User: What surface does this nanobody cover on its target, a MarR-family DNA-binding transcriptional regulator?

Target: MPSKTFQQSVLDLMQAVGLLLRRARNEGGTSELSMTESVVMSRLANDGPATTAALARAEGMKPQSMGTTVNSLEEMGIVKRKPHATDGRQMLIELTPKGVQLRKQNREAKQMWLSQAIAELDADERDTLFRAADIIRKLAGK

Starting nanobody: EVQLVESGGGVVQPGGSLRLSCVASRIDFFLYSYAWYRQTPGNQRDWLATINAEGRTNYADSVKGRFTVSRDNAKNTVYLQMNSLRPEDTALYYCRDMEDGYWGQGTLVTVSS

Predicted complex (target, then binder):
Amino acid sequence: MPSKTFQQSVLDLMQAVGLLLRRARNEGGTSELSMTESVVMSRLANDGPATTAALARAEGMKPQSMGTTVNSLEEMGIVKRKPHATDGRQMLIELTPKGVQLRKQNREAKQMWLSQAIAELDADERDTLFRAADIIRKLAGK
Amino acid sequence: EVQLVESGGGVVQPGGSLRLSCVASRIDFFLYSYAWYRQTPGNQRDWLATINAEGRTNYADSVKGRFTVSRDNAKNTVYLQMNSLRPEDTALYYCRDMEDGYWGQGTLVTVSS
């Protein structure tokens, strides 16, 4: 049975990883995108095109609020509307090539921030952190 | 750089079935979403199906119920099982890496009597 010290260390690790990922996400968001806009982009990339109603249901938002978010993304050229294959009155929302590129740029911004933060560590801390990456990869692949 | 190689295309009669494969050359394959698209001459590529890292799937209405996307993380492979094929399914089929937006070269499916 794990000791209380072991159990606390596991919780501390979970919190530390969560804090780092949240901070990186905040640094990767561009000044042009709200949190909601970023979430919609990620859902479209991960789950594919969807109607505004489906996006609203998936994110627990009112349809009018999601409509505003989608309109903003369309104005920016990040999404486009495509006629629904079986109901021409409904429009599917799909990422544009610009939207896909913006997601990549946001990921690169997170990576750049993390690189700068790691560079401020001393050599022993950096080495320890990079060795930990192999362990984290192993845990994630179980 | 990620390479995607589609295979399994061919000629099949209406009502027939084919299974397409897409092998990805990225070590972190299991972290990402993949999608299938198809293209007819003179048209843009149409989205068909997406499978995310957790295995959740989504389909275009035109293929829902007939096509099934799946993945095998041990083989870095995404599959598209296509059943009840119709002449309008004739197209060049592409696999796409949704993390970086890379495309494969495509595999041709022809549905004709």

Reply: It covers a helix end and adjoining loop at target Asn46 to Pro49, a strand and loop around Lys82 and His84, and a helix bearing Arg103 and Arg107. All structures and binding changes here are computational predictions, not observations.

User: How does binder Asp100 to Asn, in CDR3, look for binding?

Reply: Promising: predicted binding improves, and this becomes the baseline, the design that replacements build on. A salt bridge to target Arg107 becomes a hydrogen bond, so a neutral amide apparently suffices. Elsewhere, hydrogen bonds to target Asp47 and Pro49 disappear, so the contacts don't readily explain the gain.

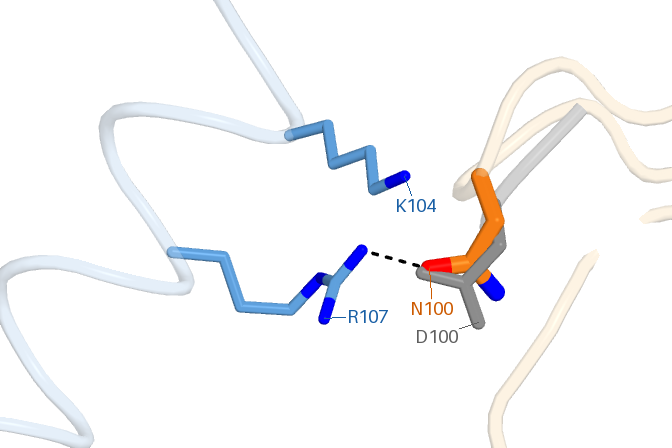
Asp100 to Asn, with the old side chain gray, the new one orange, and target Lys104 and Arg107 blue. Each close-up shows one of several predicted models, with close polar atoms joined by dashes; the text follows the consensus of the predictions, so the two can differ.

User: Is binding gained or reduced with Thr50 to Tyr, in CDR2?

Reply: Sharply reduced, in the prediction. Threonine rests against target Asp47, while the tyrosine variant has no reliable placement. The ring is probably too large to fit against this loop.

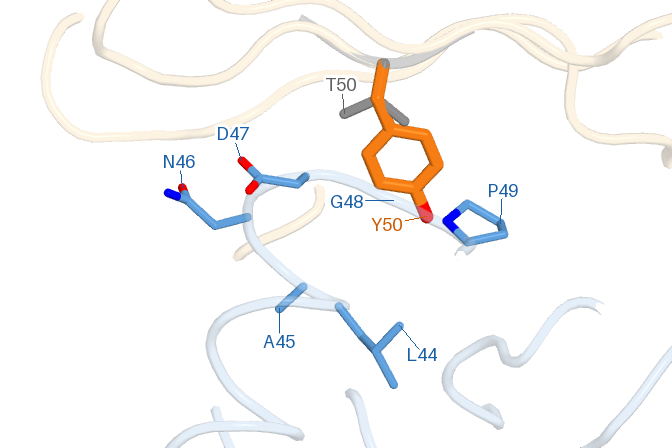
Thr50 to Tyr beside target Leu44 through Pro49.

User: Is the CDR2 variant Asn58 to Lys a stronger binder?

Reply: No, it's predicted to be far weaker. Lysine still touches target Asp47 but loses asparagine's hydrogen bond to its backbone. Opposite charge seems a poor substitute for a short, well-placed amide.

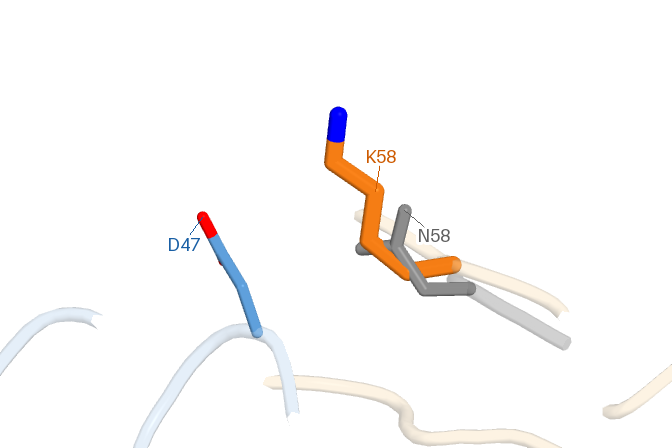
Asn58 to Lys beside target Asp47.

User: How does Arg56 to Leu, also in CDR2, look?

Reply: Poor; modelled binding deteriorates. Arginine forms a salt bridge with target Asp47, whereas leucine makes no lasting contact, probably lacking both the reach and the charge.

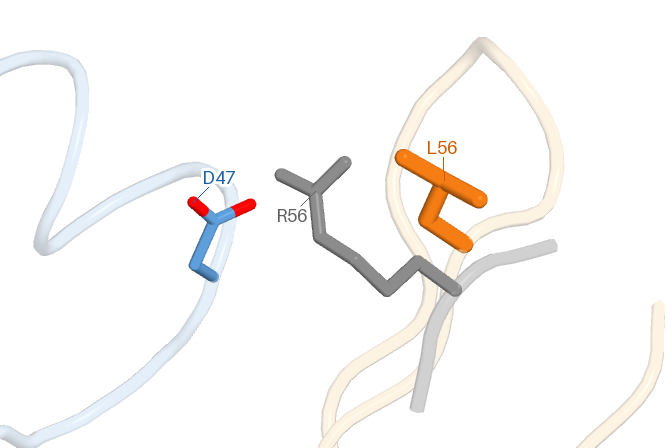
Arg56 to Leu with target Asp47.

User: Is binding gained or reduced with Glu99 to Tyr, in CDR3?

Reply: Reduced, as computed. Glutamate's salt bridges to target Arg103 and Arg107 give way to a ring lying against Arg107, which apparently doesn't repay the loss.

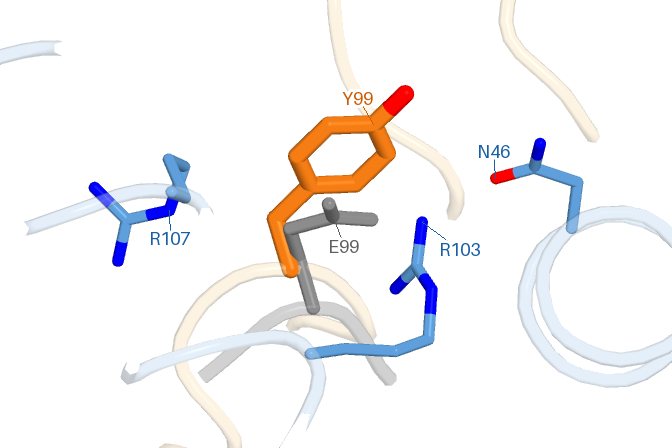
Glu99 to Tyr with target Asn46, Arg103 and Arg107.

User: Is the Glu99 to Ala variant a stronger binder?

Reply: Yes, it's predicted to be stronger, and Ala99 joins Asn100 in the baseline. The salt bridges go, but alanine's backbone hydrogen-bonds to target Arg107. A small side chain may let the main chain settle closer. Elsewhere, binder Ser33 shifts its hydrogen bond to the backbone of target Asn46, and binder Thr50 gains contact with target Gly48.

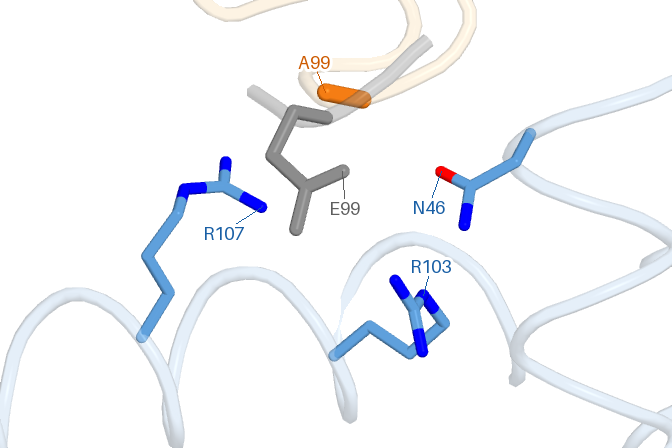
Glu99 to Ala with target Asn46, Arg103 and Arg107.

User: How does binder Asn100 to Gln look?

Reply: Very poor; predicted binding falls steeply. Glutamine leans against target Lys104 instead of hydrogen-bonding to Arg107, and binder Tyr37 loses its bond to target Glu94. The extra methylene probably carries the amide past its partner.

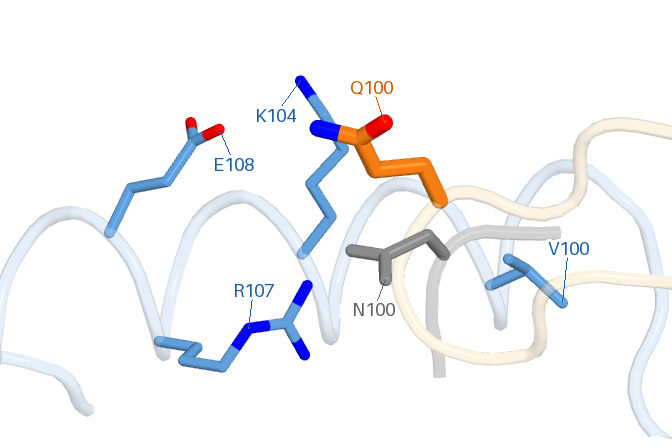
Asn100 to Gln with target Val100, Lys104, Arg107 and Glu108.

User: Is binding gained or reduced with Asn52 to Asp, in CDR2?

Reply: Reduced, according to the model. In the current baseline, asparagine hydrogen-bonds to target Asp47. Aspartate has nearly the same shape but puts two negative charges together, so repulsion is the likely cost.

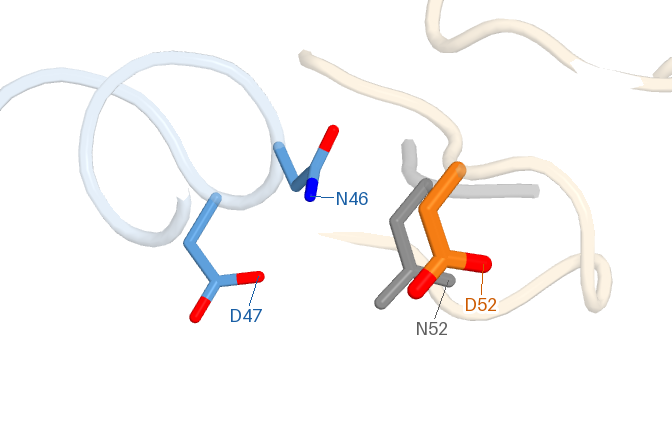
Asn52 to Asp beside target Asn46 and Asp47.

User: Does Ala99 to Asp make the nanobody a stronger binder?

Reply: No, it's expected to bind about as well, so alanine stays. Aspartate keeps the backbone hydrogen bond to target Arg107 and adds a salt bridge to Arg103. Losses elsewhere, including binder Tyr37's bond to target Glu94, may offset that addition.

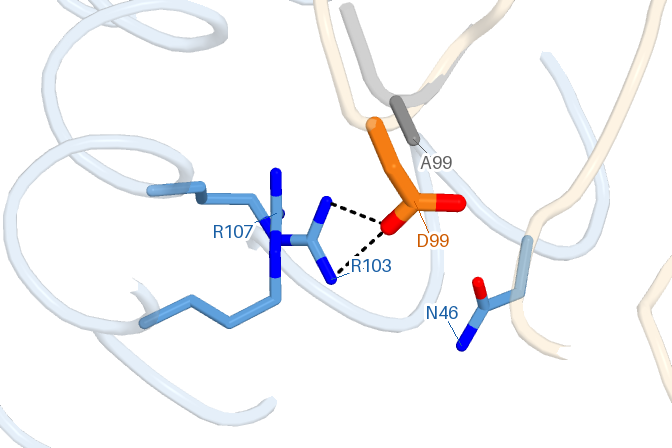
Ala99 to Asp with target Asn46, Arg103 and Arg107.

User: How does Ala99 to Thr look?

Reply: Poor; computed binding deteriorates. Threonine only grazes target Val100 and Arg107, the backbone hydrogen bond is gone, and binder Tyr32 loses contact with Arg107. Branching so near the main chain may displace the loop.

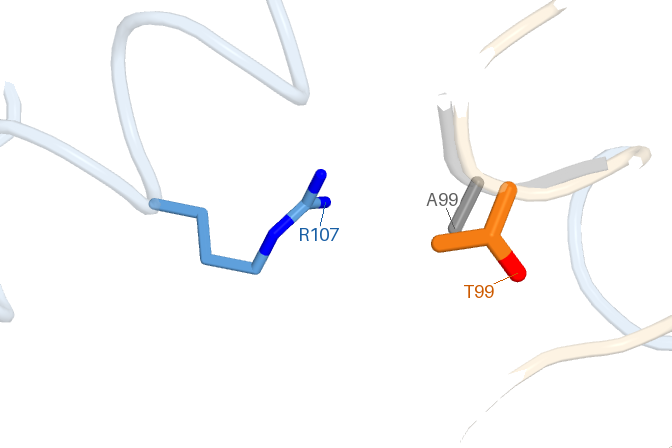
Ala99 to Thr with target Arg107.

User: Is binding gained or reduced with Arg96 to Tyr, in CDR3?

Reply: Neither; it's essentially unchanged in the prediction, and arginine stays. A salt bridge to target Glu94 gives way to a glancing contact with target Val100. New contacts may compensate: binder Asn58 bonds to target Asp47's backbone, and binder Met98 meets target Ala45.

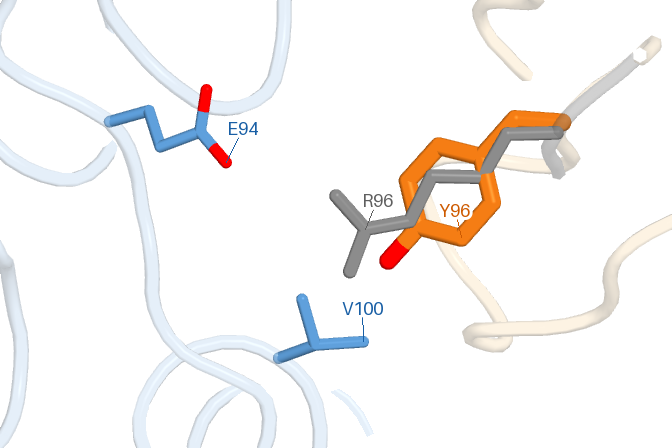
Arg96 to Tyr with target Glu94 and Val100.

User: Is the CDR2 variant Arg56 to Met a stronger binder?

Reply: No, it's modelled as weaker. The salt bridge to target Asp47 disappears, with no stable contact in its place. Methionine is long and flexible, so this round points to charge as the missing ingredient.

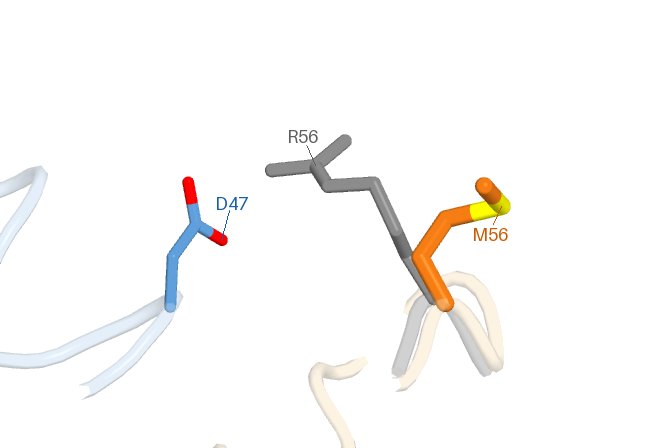
Arg56 to Met with target Asp47.

User: How does Ser33 to Asp, in CDR1, look for binding?

Reply: Very poor; predicted binding deteriorates greatly. Serine nestles against target Asn46 and hydrogen-bonds to its backbone. The variant has no dependable docking arrangement, though a larger, negative group near target Asp47 is a plausible cause.

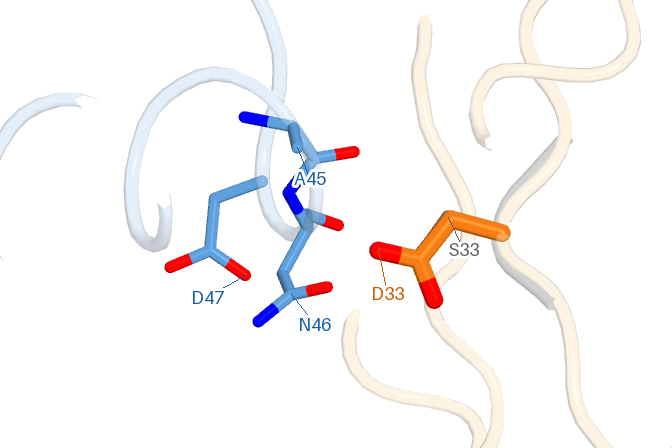
Ser33 to Asp, overlaid on the baseline pose, with target Ala45, Asn46 and Asp47.

User: On the current baseline, is binding gained or reduced with binder Thr50 to Tyr?

Reply: Again greatly reduced in the model. Threonine now lies against both target Asp47 and Gly48, and tyrosine yields no convincing complex. The change at binder position 99 apparently makes no room for a ring here.

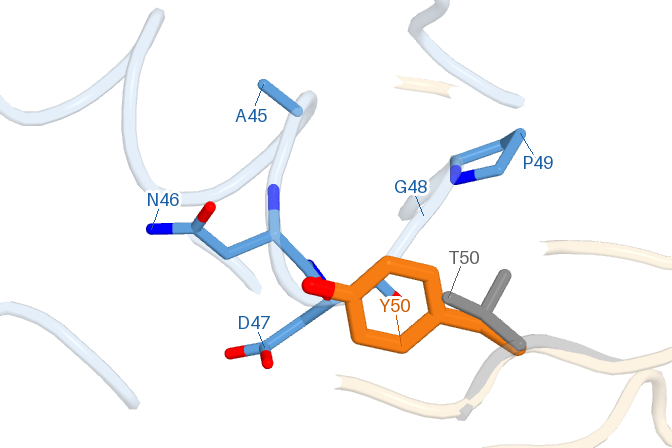
Thr50 to Tyr, overlaid on the baseline pose, with target Ala45 through Pro49.

User: Is the CDR1 variant Ser33 to Trp a stronger binder?

Reply: No, it's predicted to be much weaker. Serine fits closely against target Asn46, whereas tryptophan leaves the nanobody's position uncertain. Since aspartate also fares badly, limited space is a likely common cause.

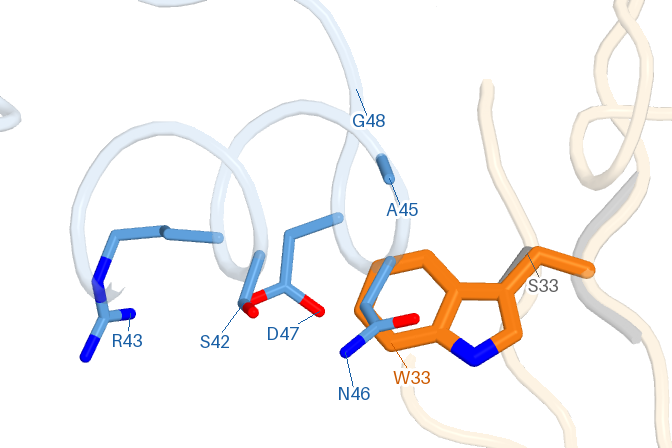
Ser33 to Trp, overlaid on the baseline pose, with target Ser42, Arg43 and Ala45 through Gly48.

User: How does binder Arg56 to Lys look?

Reply: Unremarkable, with predicted binding about unchanged, so arginine stays. Lysine preserves the salt bridge to target Asp47, although it sits near the similarly charged target Arg43. Alongside leucine and methionine, this suggests that positive charge matters more than exact shape.

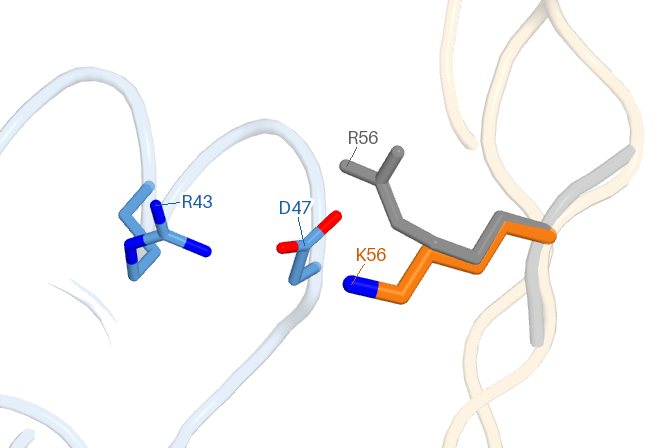
Arg56 to Lys with target Arg43 and Asp47.

User: Is binding gained or reduced with Ala99 to Phe, in CDR3?

Reply: Heavily reduced, as computed. The ring rests against target Arg107, but the backbone hydrogen bond is lost, as is binder Tyr32's contact with that arginine. As with tyrosine, bulk seems to prevent the loop's close approach.

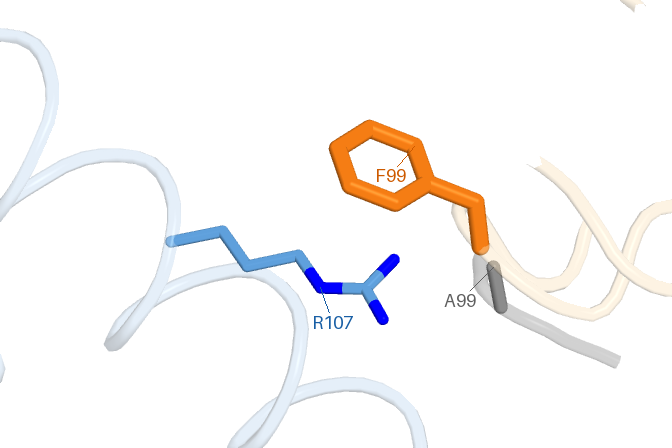
Ala99 to Phe with target Arg107.

User: Is the CDR2 variant Asn58 to Ile a stronger binder?

Reply: No, it's expected to be far weaker, and no trustworthy placement emerges. Asparagine only brushes target Asp47 in this baseline, so the contacts don't explain so large a drop. With lysine also unfavorable, a compact polar residue may matter for local shape.

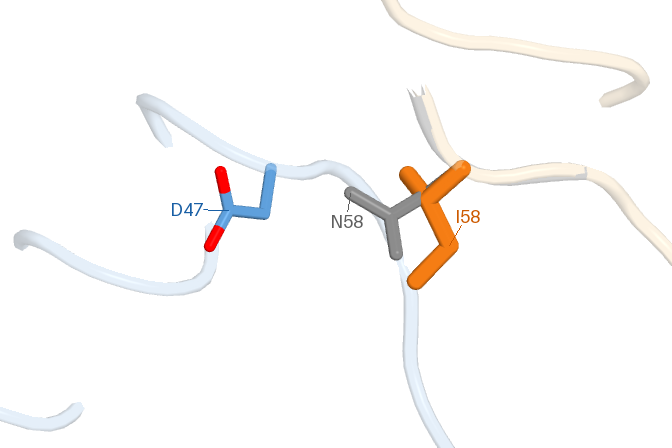
Asn58 to Ile, overlaid on the baseline pose, with target Asp47.

User: Which design comes out best overall?

Reply: The one carrying Asp100 to Asn and Glu99 to Ala. It's predicted to bind far better than the starting nanobody, with moderate confidence in the modelled interface.

Final nanobody: EVQLVESGGGVVQPGGSLRLSCVASRIDFFLYSYAWYRQTPGNQRDWLATINAEGRTNYADSVKGRFTVSRDNAKNTVYLQMNSLRPEDTALYYCRDMANGYWGQGTLVTVSS

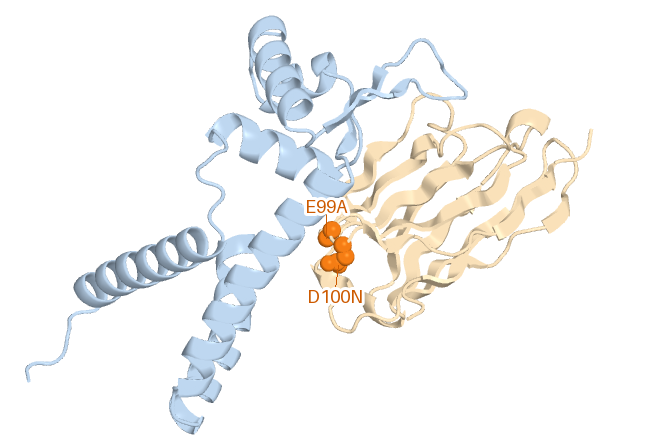
The final complex, with the target pale blue, the binder pale orange, and the side chains that differ from the start as orange spheres.

User: What does this target want from a binder?

Reply: At target Arg107, the predictions favor well-placed hydrogen bonds over simply adding negative charge. That means asparagine at binder position 100, and alanine or aspartate at 99, both of which keep the backbone bond. They disfavor glutamine at 100, and threonine or aromatic rings at 99.

Around target Asn46 to Gly48, they favor small residues at binder positions 33 and 50, namely serine and threonine, with asparagines at 52 and 58 and a positive charge at 56. Avoid bulk at 33 and 50, acids at 33 and 52, hydrophobic residues at 56, and lysine or isoleucine at 58.

Binder position 96 tolerates tyrosine in place of its salt-bridging arginine. The modelled framework also contributes, with binder Tyr37 meeting target Glu94 and binder Trp47 meeting target Pro49 and His84, but no round tests those positions.